# Design review of an antibody Fv against a bacterial transporter

The target was a bacterial protein annotated as a transporter, possibly a single domain of it.

Target sequence: MSEKQSADPMHGMTLEKILQALVEHFGWPELGRRIAIRCFNHEPSIKSSLVFLRRTPWARSQVEALFVEMKTRPQRPAAKDERPRLFVPKPR

Starting Fv: VH: EVQLVQSGAEVKKPGESLKISCKGSGYTFTKYWMGWVRQMPGKGLEWMGYIILGIGLTRYSEKFKVQVTISADKSISTAYLQWSSLKASDTAMYYCARNQKIPFRSVVFAVWGQGTLVTVSS VL: DIVMTQTPLSLSVTPGQPASISCRSSQSLLSDYGDSYLHWYLQKPGQSPQLLIYEASNRFSGVPDRFSGSGSGTDFTLKISRVEAEDVGVYYCMQNFGDSWTFGQGTKVEIK

The predicted pose of the binder on its target:
Amino acid sequence: MSEKQSADPMHGMTLEKILQALVEHFGWPELGRRIAIRCFNHEPSIKSSLVFLRRTPWARSQVEALFVEMKTRPQRPAAKDERPRLFVPKPR
Amino acid sequence: EVQLVQSGAEVKKPGESLKISCKGSGYTFTKYWMGWVRQMPGKGLEWMGYIILGIGLTRYSEKFKVQVTISADKSISTAYLQWSSLKASDTAMYYCARNQKIPFRSVVFAVWGQGTLVTVSS
Amino acid sequence: DIVMTQTPLSLSVTPGQPASISCRSSQSLLSDYGDSYLHWYLQKPGQSPQLLIYEASNRFSGVPDRFSGSGSGTDFTLKISRVEAEDVGVYYCMQNFGDSWTFGQGTKVEIK
Repeated sequence: MSEKQSADPMHGMTLEKILQALVEHFGWPELGRRIAIRCFNHEPSIKSSLVFLRRTPWARSQVEALFVEMKTRPQRPAAKDERPRLFVPKPR
Repeated sequence: EVQLVQSGAEVKKPGESLKISCKGSGYTFTKYWMGWVRQMPGKGLEWMGYIILGIGLTRYSEKFKVQVTISADKSISTAYLQWSSLKASDTAMYYCARNQKIPFRSVVFAVWGQGTLVTVSS
Repeated sequence: DIVMTQTPLSLSVTPGQPASISCRSSQSLLSDYGDSYLHWYLQKPGQSPQLLIYEASNRFSGVPDRFSGSGSGTDFTLKISRVEAEDVGVYYCMQNFGDSWTFGQGTKVEIK
């Protein structure tokens, strides 16, 4: 049975660092499409989103899942102005 | 059609190990979460924990954190609940449940397996 | 853990009459955006639980409109406007606000 603790992309990451990375990679509009939560879609900011996410485990788990997905993809992320898809995919 | 099919009833003795399964079909398994719920005989529902299937991240209710292991095999769309050493107090019905994605809403569990009855008798 | 307290624990109803079930949480389930993280489930005899109401007042797909939820913060109510024979079973409120998710004790609804 395999242990995955040493391969965890979130190891050593604070929630703030995870969110900053997601916002840098996706931008607020794309992030809000990928994770449809109010803090990403209603006057979003790092500060207001952290307040909500720190109190809301289910939302935090979605953010963490997207971050892990981003870090385990084999390709370099597209630039912030690039949109290859015509729709916002749901988390895998 | 989205379905969760659980493994059959189990009759075990204290000290034995057990791994029960929940197979998801009709949807993309790794895009969802799987939760586990216990119902002791004649008792109410108890949330045990969940797994985020795409990345294998688990969260447990404190009560169950050291009692069970939640896992999955993505290649066969199957989630698992397992005990290393069963106790008589583990006698219960166990349900798996998949979340429903509803924009701007919390994670809610709307698709349920049929349940697996586990009987542990000394 | 957030304790969820249901009243009554048992309810016997004449068919066609209304029923009301209360759920109280030991702390507020209200988000900064005004959503209450309280959900209602029904477990019919011999069946798996089924989702009725999510986030206090939203009826899940396929749930008859005789079921309605209300409340906010710590006090929540599930109402059945006209109880039918198929509505018998145990009703649970459930919260997913905290780190450990919890159910109420259940309210058994029977037909007189």

The site was mostly helical, running from Ala36 to Glu69. It combined the aromatics Phe52 and Trp58, the basic Arg38, Arg55 and Arg60, and a nonpolar patch at Ala65 and Val68.

Binder residues are marked VH or VL, and unmarked residues belong to the target. Numbering is sequential along each chain rather than by an antibody scheme. All structures and binding effects here were predicted by computation, and none was measured.

## 1. VH Val107Pro and VL Asp99Glu

VH Val107 lay against Trp58, and VL Asp99 formed a salt bridge with Arg60. With proline and glutamate in their places, predicted affinity was much higher, and this mutant became the current lead. Both contacts survived and the longer glutamate also reached Pro57, although VH Arg59 lost its salt bridge to Glu64. Proline may have stiffened CDR-H3, but neither change was tested alone.

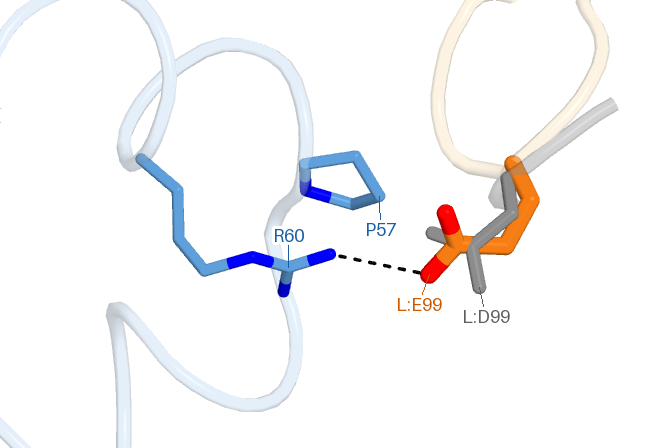
VL Asp99Glu beside Pro57 and Arg60, with the old side chain gray, the new one orange and target residues blue. Here and below, any dashes link polar atoms that lie close in one sampled model; some don't hold up in repeat predictions, and the text doesn't count them.

## 2. VH Tyr50Arg, VH Pro107Asp and VL Glu99Arg

VH Tyr50 hydrogen-bonded to Ser61, VH Pro107 touched Trp58, and VL Glu99 met Pro57 and Arg60. Replacing all three gave much lower predicted affinity. The complex could not be modelled reliably, perhaps because charges were buried and an arginine now faced Arg60.

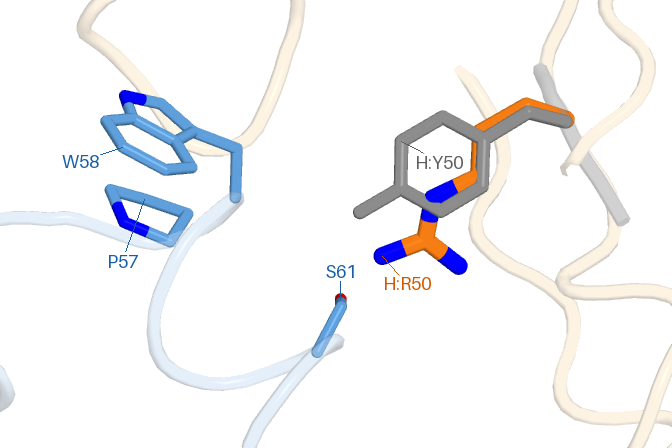
VH Tyr50Arg overlaid on the lead's pose, near Pro57, Trp58 and Ser61.

## 3. VL Ser31Asp

VL Ser31 only grazed Phe52. Predicted affinity was lower with aspartate, which made the same marginal contact. The contacts did not explain the drop.

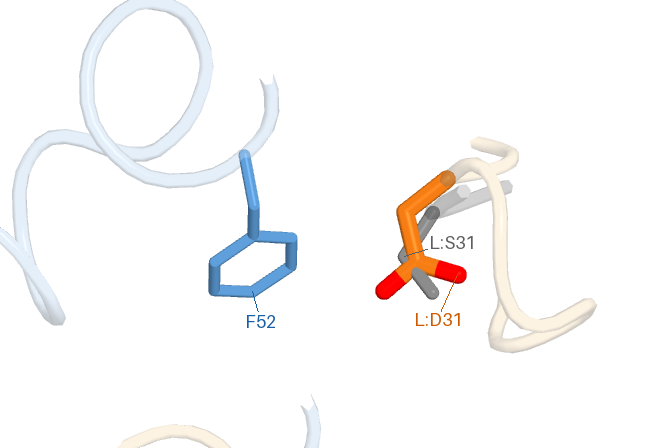
VL Ser31Asp beside Phe52.

## 4. VH Ile55Val

VH Ile55 rested on Ala65, Val68 and Glu69. Valine gave higher predicted affinity and was carried forward. It kept all three contacts, while VL Phe97 gained one with Thr56. The smaller branched side chain probably fitted this helix face more comfortably.

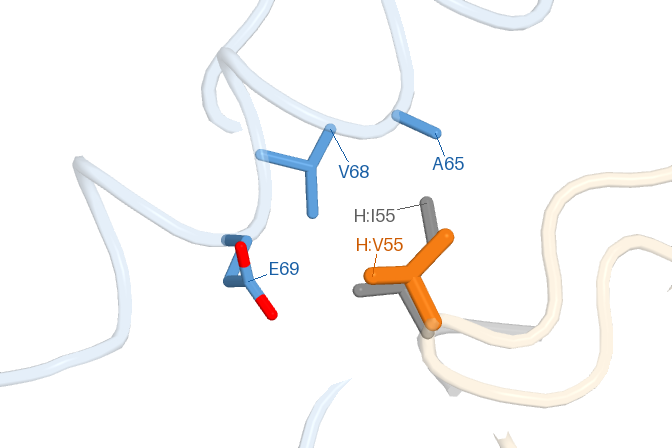
VH Ile55Val against Ala65, Val68 and Glu69.

## 5. VH Pro107Arg

VH Pro107 sat against Trp58. With arginine there, predicted affinity was far lower, and no dependable pose emerged. The space beside the indole ring probably could not accommodate a long, charged side chain.

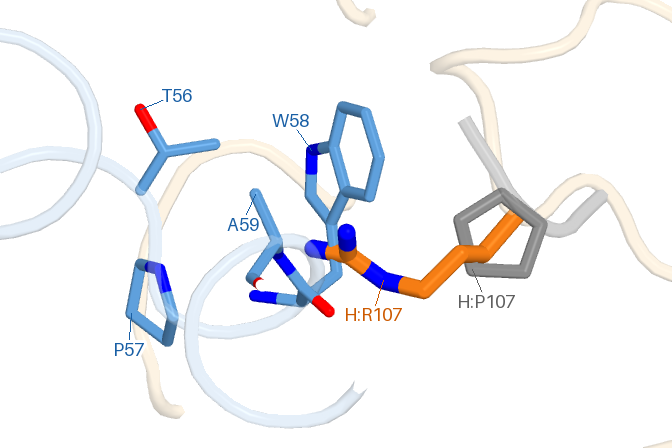
VH Pro107Arg overlaid on the lead's pose, near Pro57 and Trp58.

## 6. VH Val55His, VH Pro103Tyr and VL Tyr33Leu

VH Val55 covered the Ala65 patch, VH Pro103 brushed Ala36, and VL Tyr33 spanned Arg38, Cys39 and Phe52. This mutant had much lower predicted affinity. Histidine added a hydrogen bond to the Ala65 backbone and the new tyrosine remained peripheral, but leucine reached only Arg38. Losing the aromatic ring at VL 33 may have contributed.

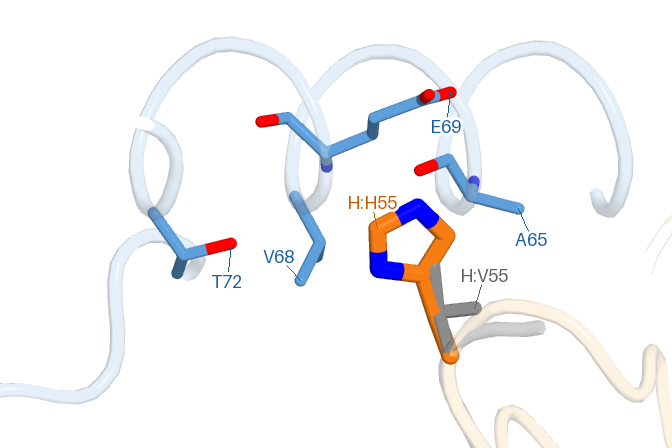
VH Val55His near Ala65, Val68 and Glu69.

## 7. VH Val55Leu and VL Ser31Phe

VH Val55 contacted Ala65, Val68 and Glu69, while VL Ser31 scarcely reached Phe52. Predicted affinity came out far lower after both changes. Phenylalanine engaged Phe52 and Arg55, but leucine lost Val68 and VH Trp33 lost Ser61. The added bulk may have shifted the Fv.

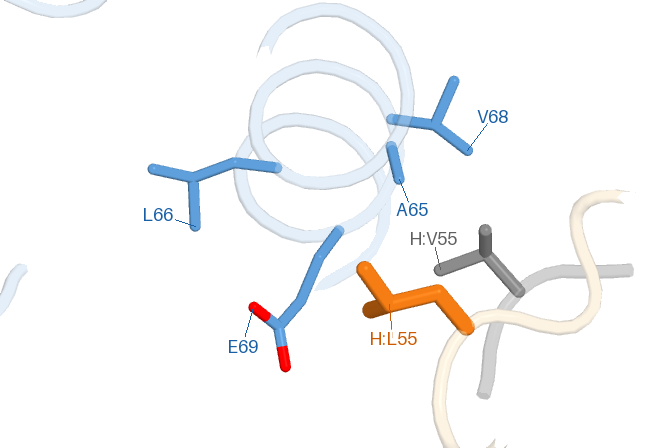
VH Val55Leu near Ala65, Val68 and Glu69.

## 8. VH Phe104Gly and VL Tyr33Phe

VH Phe104 lay across Ala36, Ile37, Arg38 and Asn41, with a backbone hydrogen bond to Ala36. VL Tyr33 touched Arg38, Cys39 and Phe52. Together the changes left predicted affinity much lower. Glycine retained only the backbone bond, whereas VL Phe33 kept its neighbours, so the missing VH ring was the likelier cause.

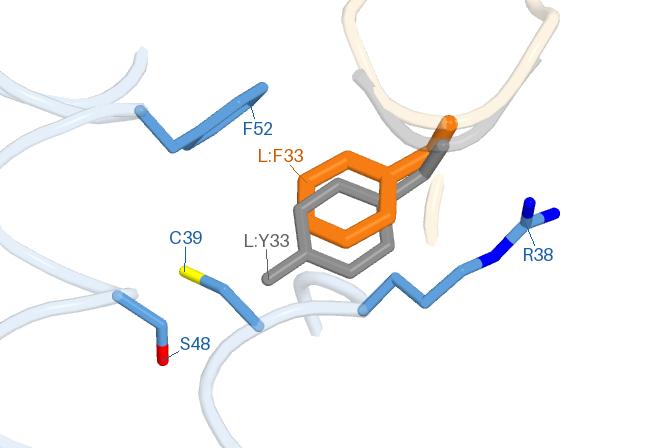
VL Tyr33Phe among Arg38, Cys39 and Phe52.

## 9. VL Asn96Ile

VL Asn96 made only glancing contact with Trp58. Isoleucine left predicted affinity essentially unchanged and was not kept. Its contact was equally faint, suggesting that this side chain contributed little.

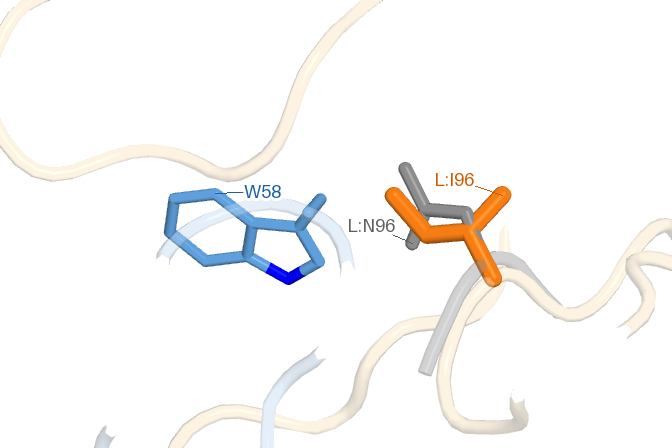
VL Asn96Ile beside Trp58.

## 10. VH Ile52Leu and VL Asp32Val

VH Ile52 touched Ser61 and Ala65, and VL Asp32 formed a salt bridge with Arg55. Predicted affinity stayed about level, and the current lead was retained. Leucine lost Ala65, while valine traded the salt bridge for contact with Phe52. That nonpolar contact may have offset the losses.

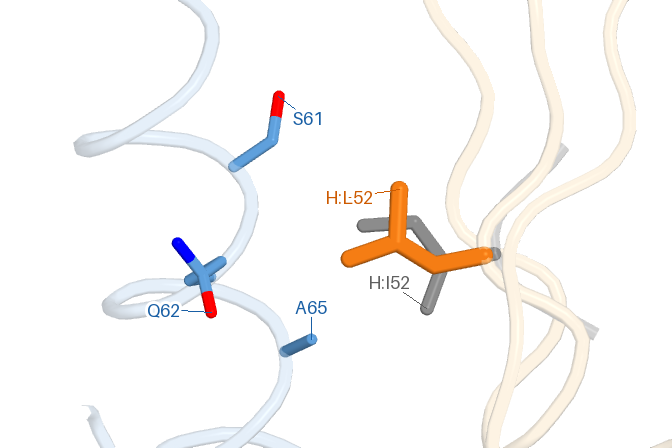
VH Ile52Leu near Ser61, Gln62 and Ala65.

## 11. VH Leu57Ile, VH Arg59Asp and VL Gly98Leu

VH Leu57 met Glu64 and Ala65, VH Arg59 touched Pro57 close to Arg60, and VL Gly98 skimmed Pro57. The result was much lower predicted affinity. Isoleucine kept its contacts and leucine reached Arg55, but aspartate found no stable partner. VL Glu99 also lost its salt bridge to Arg60, which may have outweighed any relief of repulsion between the arginines.

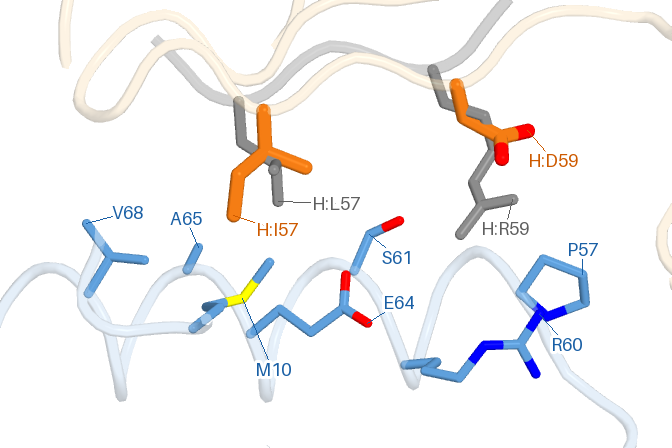
VH Leu57Ile and VH Arg59Asp near Pro57, Arg60, Glu64 and Ala65.

## 12. VH Ser106Arg

VH Ser106 lay against Trp58. Arginine made predicted affinity far lower, and the Fv could not be placed with confidence. Crowding around Trp58 was a plausible cause.

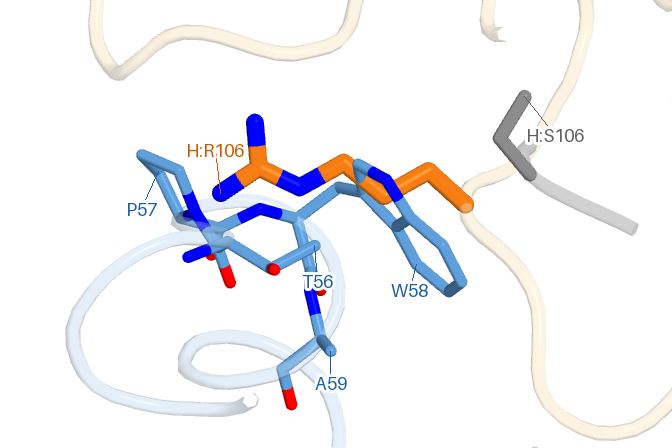
VH Ser106Arg overlaid on the lead's pose, near Pro57 and Trp58.

## 13. VH Ser106Ile

The same serine beside Trp58 was changed to isoleucine, and predicted affinity was lower. Isoleucine still touched Trp58, but VH Phe104 lost Ala36 and Ile37, including its backbone hydrogen bond, and picked up Gln62. The larger side chain apparently displaced the loop.

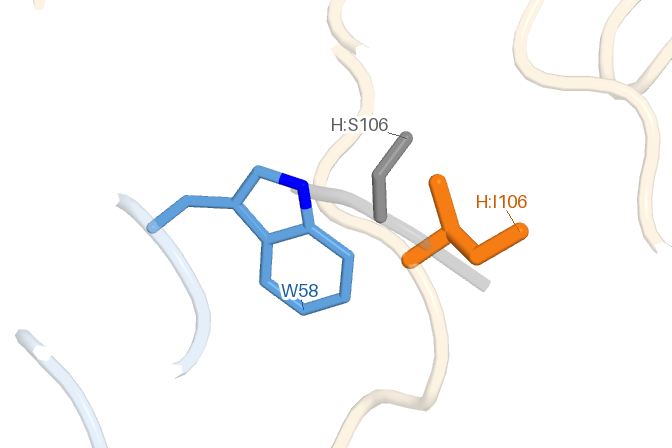
VH Ser106Ile beside Trp58.

## 14. VH Trp33Ile, VH Pro107Met and VL Ser31Ile

VH Trp33 covered Trp58, Ser61 and Gln62, VH Pro107 adjoined Trp58, and VL Ser31 grazed Phe52. Much lower predicted affinity followed, with no trustworthy model of the complex. Altering two partners of Trp58 at once may have disrupted the fit around it.

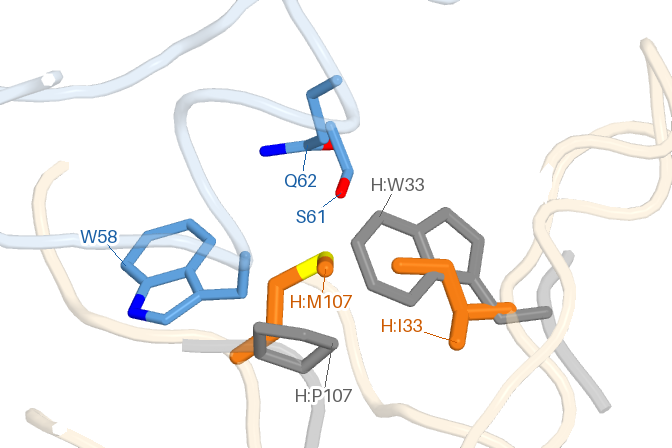
VH Trp33Ile and VH Pro107Met near Trp58, Ser61 and Gln62.

## 15. VH Tyr50Leu, VH Leu57Gln and VL Asp35Glu

VH Tyr50 hydrogen-bonded to Ser61, VH Leu57 rested on Glu64 and Ala65, and VL Asp35 paired with Arg38. For this mutant, predicted affinity was far lower. Glutamate preserved the salt bridge, but leucine made no lasting contact and glutamine only brushed Ala65 and Val68. The VH changes therefore seemed the more costly.

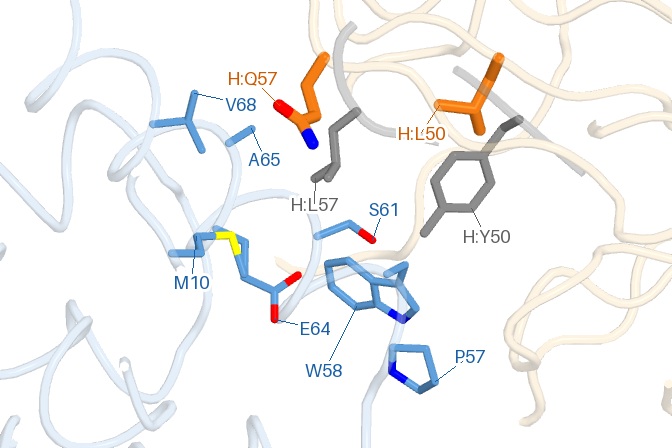
VH Leu57Gln and VH Tyr50Leu near Ser61, Glu64, Ala65 and Val68.

## 16. VH Gly54Ser, VH Val108Thr and VL Phe97Gly

Neither VH Gly54 nor VH Val108 consistently touched the target, while VL Phe97 leaned on Thr56. Predicted affinity was higher, and all three changes entered the current lead. The new VH residues also lacked stable contacts, glycine skimmed Arg55 and Pro57, and VL Tyr37 took over the Thr56 contact. Removing the ring may have let VL settle better, though indirect effects of the VH changes could not be excluded.

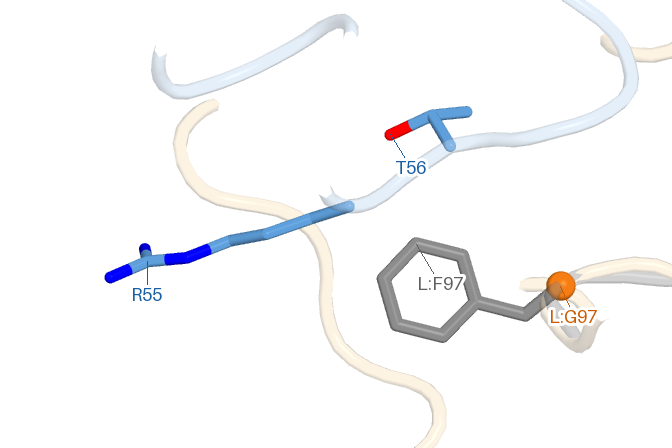
VL Phe97Gly near Arg55 and Thr56.

## 17. VH Arg59Val and VL Asp35Trp

VH Arg59 now only brushed Pro57 and Ser61, while VL Asp35 held its salt bridge to Arg38. Changing both made predicted affinity much lower. Valine grazed Ser61, and tryptophan left Arg38 for a faint contact with Trp58. The lost charge pair probably mattered most.

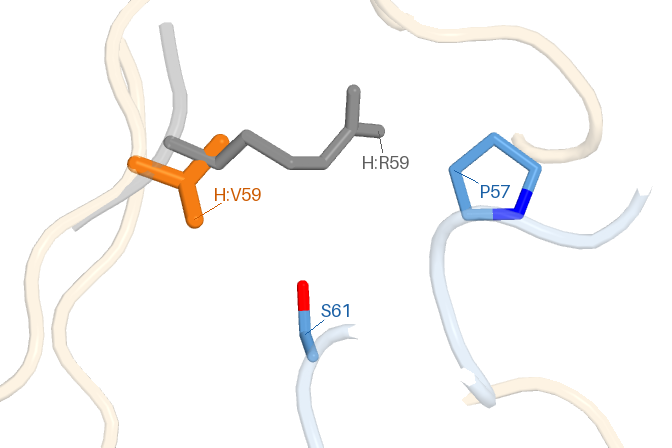
VH Arg59Val near Pro57 and Ser61.

## 18. VH Tyr50Val and VH Ser106Tyr

VH Tyr50 supplied a hydrogen bond to Ser61, and VH Ser106 touched Trp58. With valine and tyrosine, predicted affinity was far lower. The new tyrosine still met Trp58, but valine lost Ser61, and VL lost packing against Arg38, Cys39 and Thr56. Both the missing bond and crowding at VH 106 may have contributed.

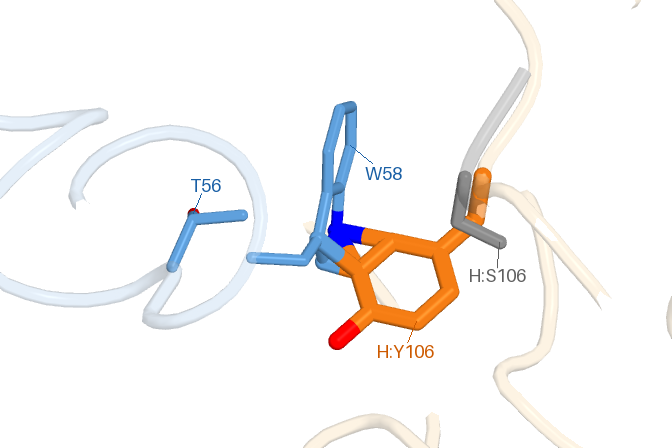
VH Ser106Tyr near Thr56 and Trp58.

## The resulting design and what the target favors

Mutant 16 was the best overall, with much higher predicted affinity than the starting Fv and a confidently modelled interface. It carried VH Gly54Ser, VH Ile55Val, VH Val107Pro, VH Val108Thr, VL Phe97Gly and VL Asp99Glu.

Final Fv: VH: EVQLVQSGAEVKKPGESLKISCKGSGYTFTKYWMGWVRQMPGKGLEWMGYIILSVGLTRYSEKFKVQVTISADKSISTAYLQWSSLKASDTAMYYCARNQKIPFRSPTFAVWGQGTLVTVSS VL: DIVMTQTPLSLSVTPGQPASISCRSSQSLLSDYGDSYLHWYLQKPGQSPQLLIYEASNRFSGVPDRFSGSGSGTDFTLKISRVEAEDVGVYYCMQNGGESWTFGQGTKVEIK

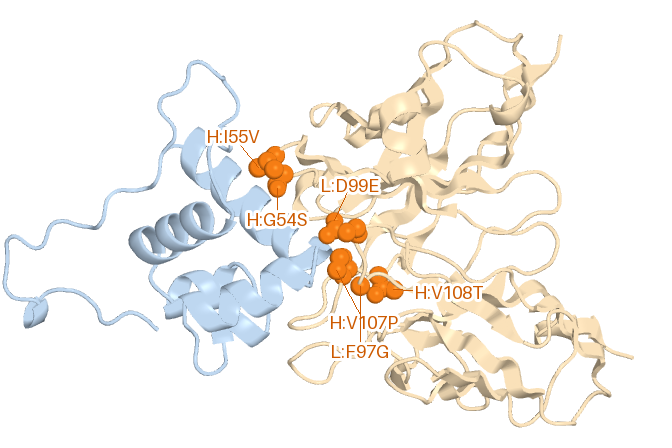
The whole final complex, with the target pale blue, the binder pale orange and side chains that differ from the start as orange spheres.

The predictions favored a close fit around Trp58, with aromatics at VH Trp33 and VL Tyr37 and compact residues at VH Ser106 and VH Pro107. Along the same helix, they favored a hydrogen bond from VH Tyr50 to Ser61 and aliphatic side chains near Ala65, with valine preferred over isoleucine at VH 55. Around Arg38, the best designs kept the rings of VH Phe104 and VL Tyr33. They also paired acids at VL 35 and VL 99 with Arg38 and Arg60, whereas the salt bridge to Arg55 appeared replaceable.

The clearest things to avoid, each isolated by a single change, were larger side chains at VH 106, arginine at VH 107 and aspartate at VL 31. Removing the rings at VH 33, VH 50, VH 104 or VL 33, or the acids facing Arg38 and Arg60, also accompanied much lower predicted affinity, though always alongside other changes.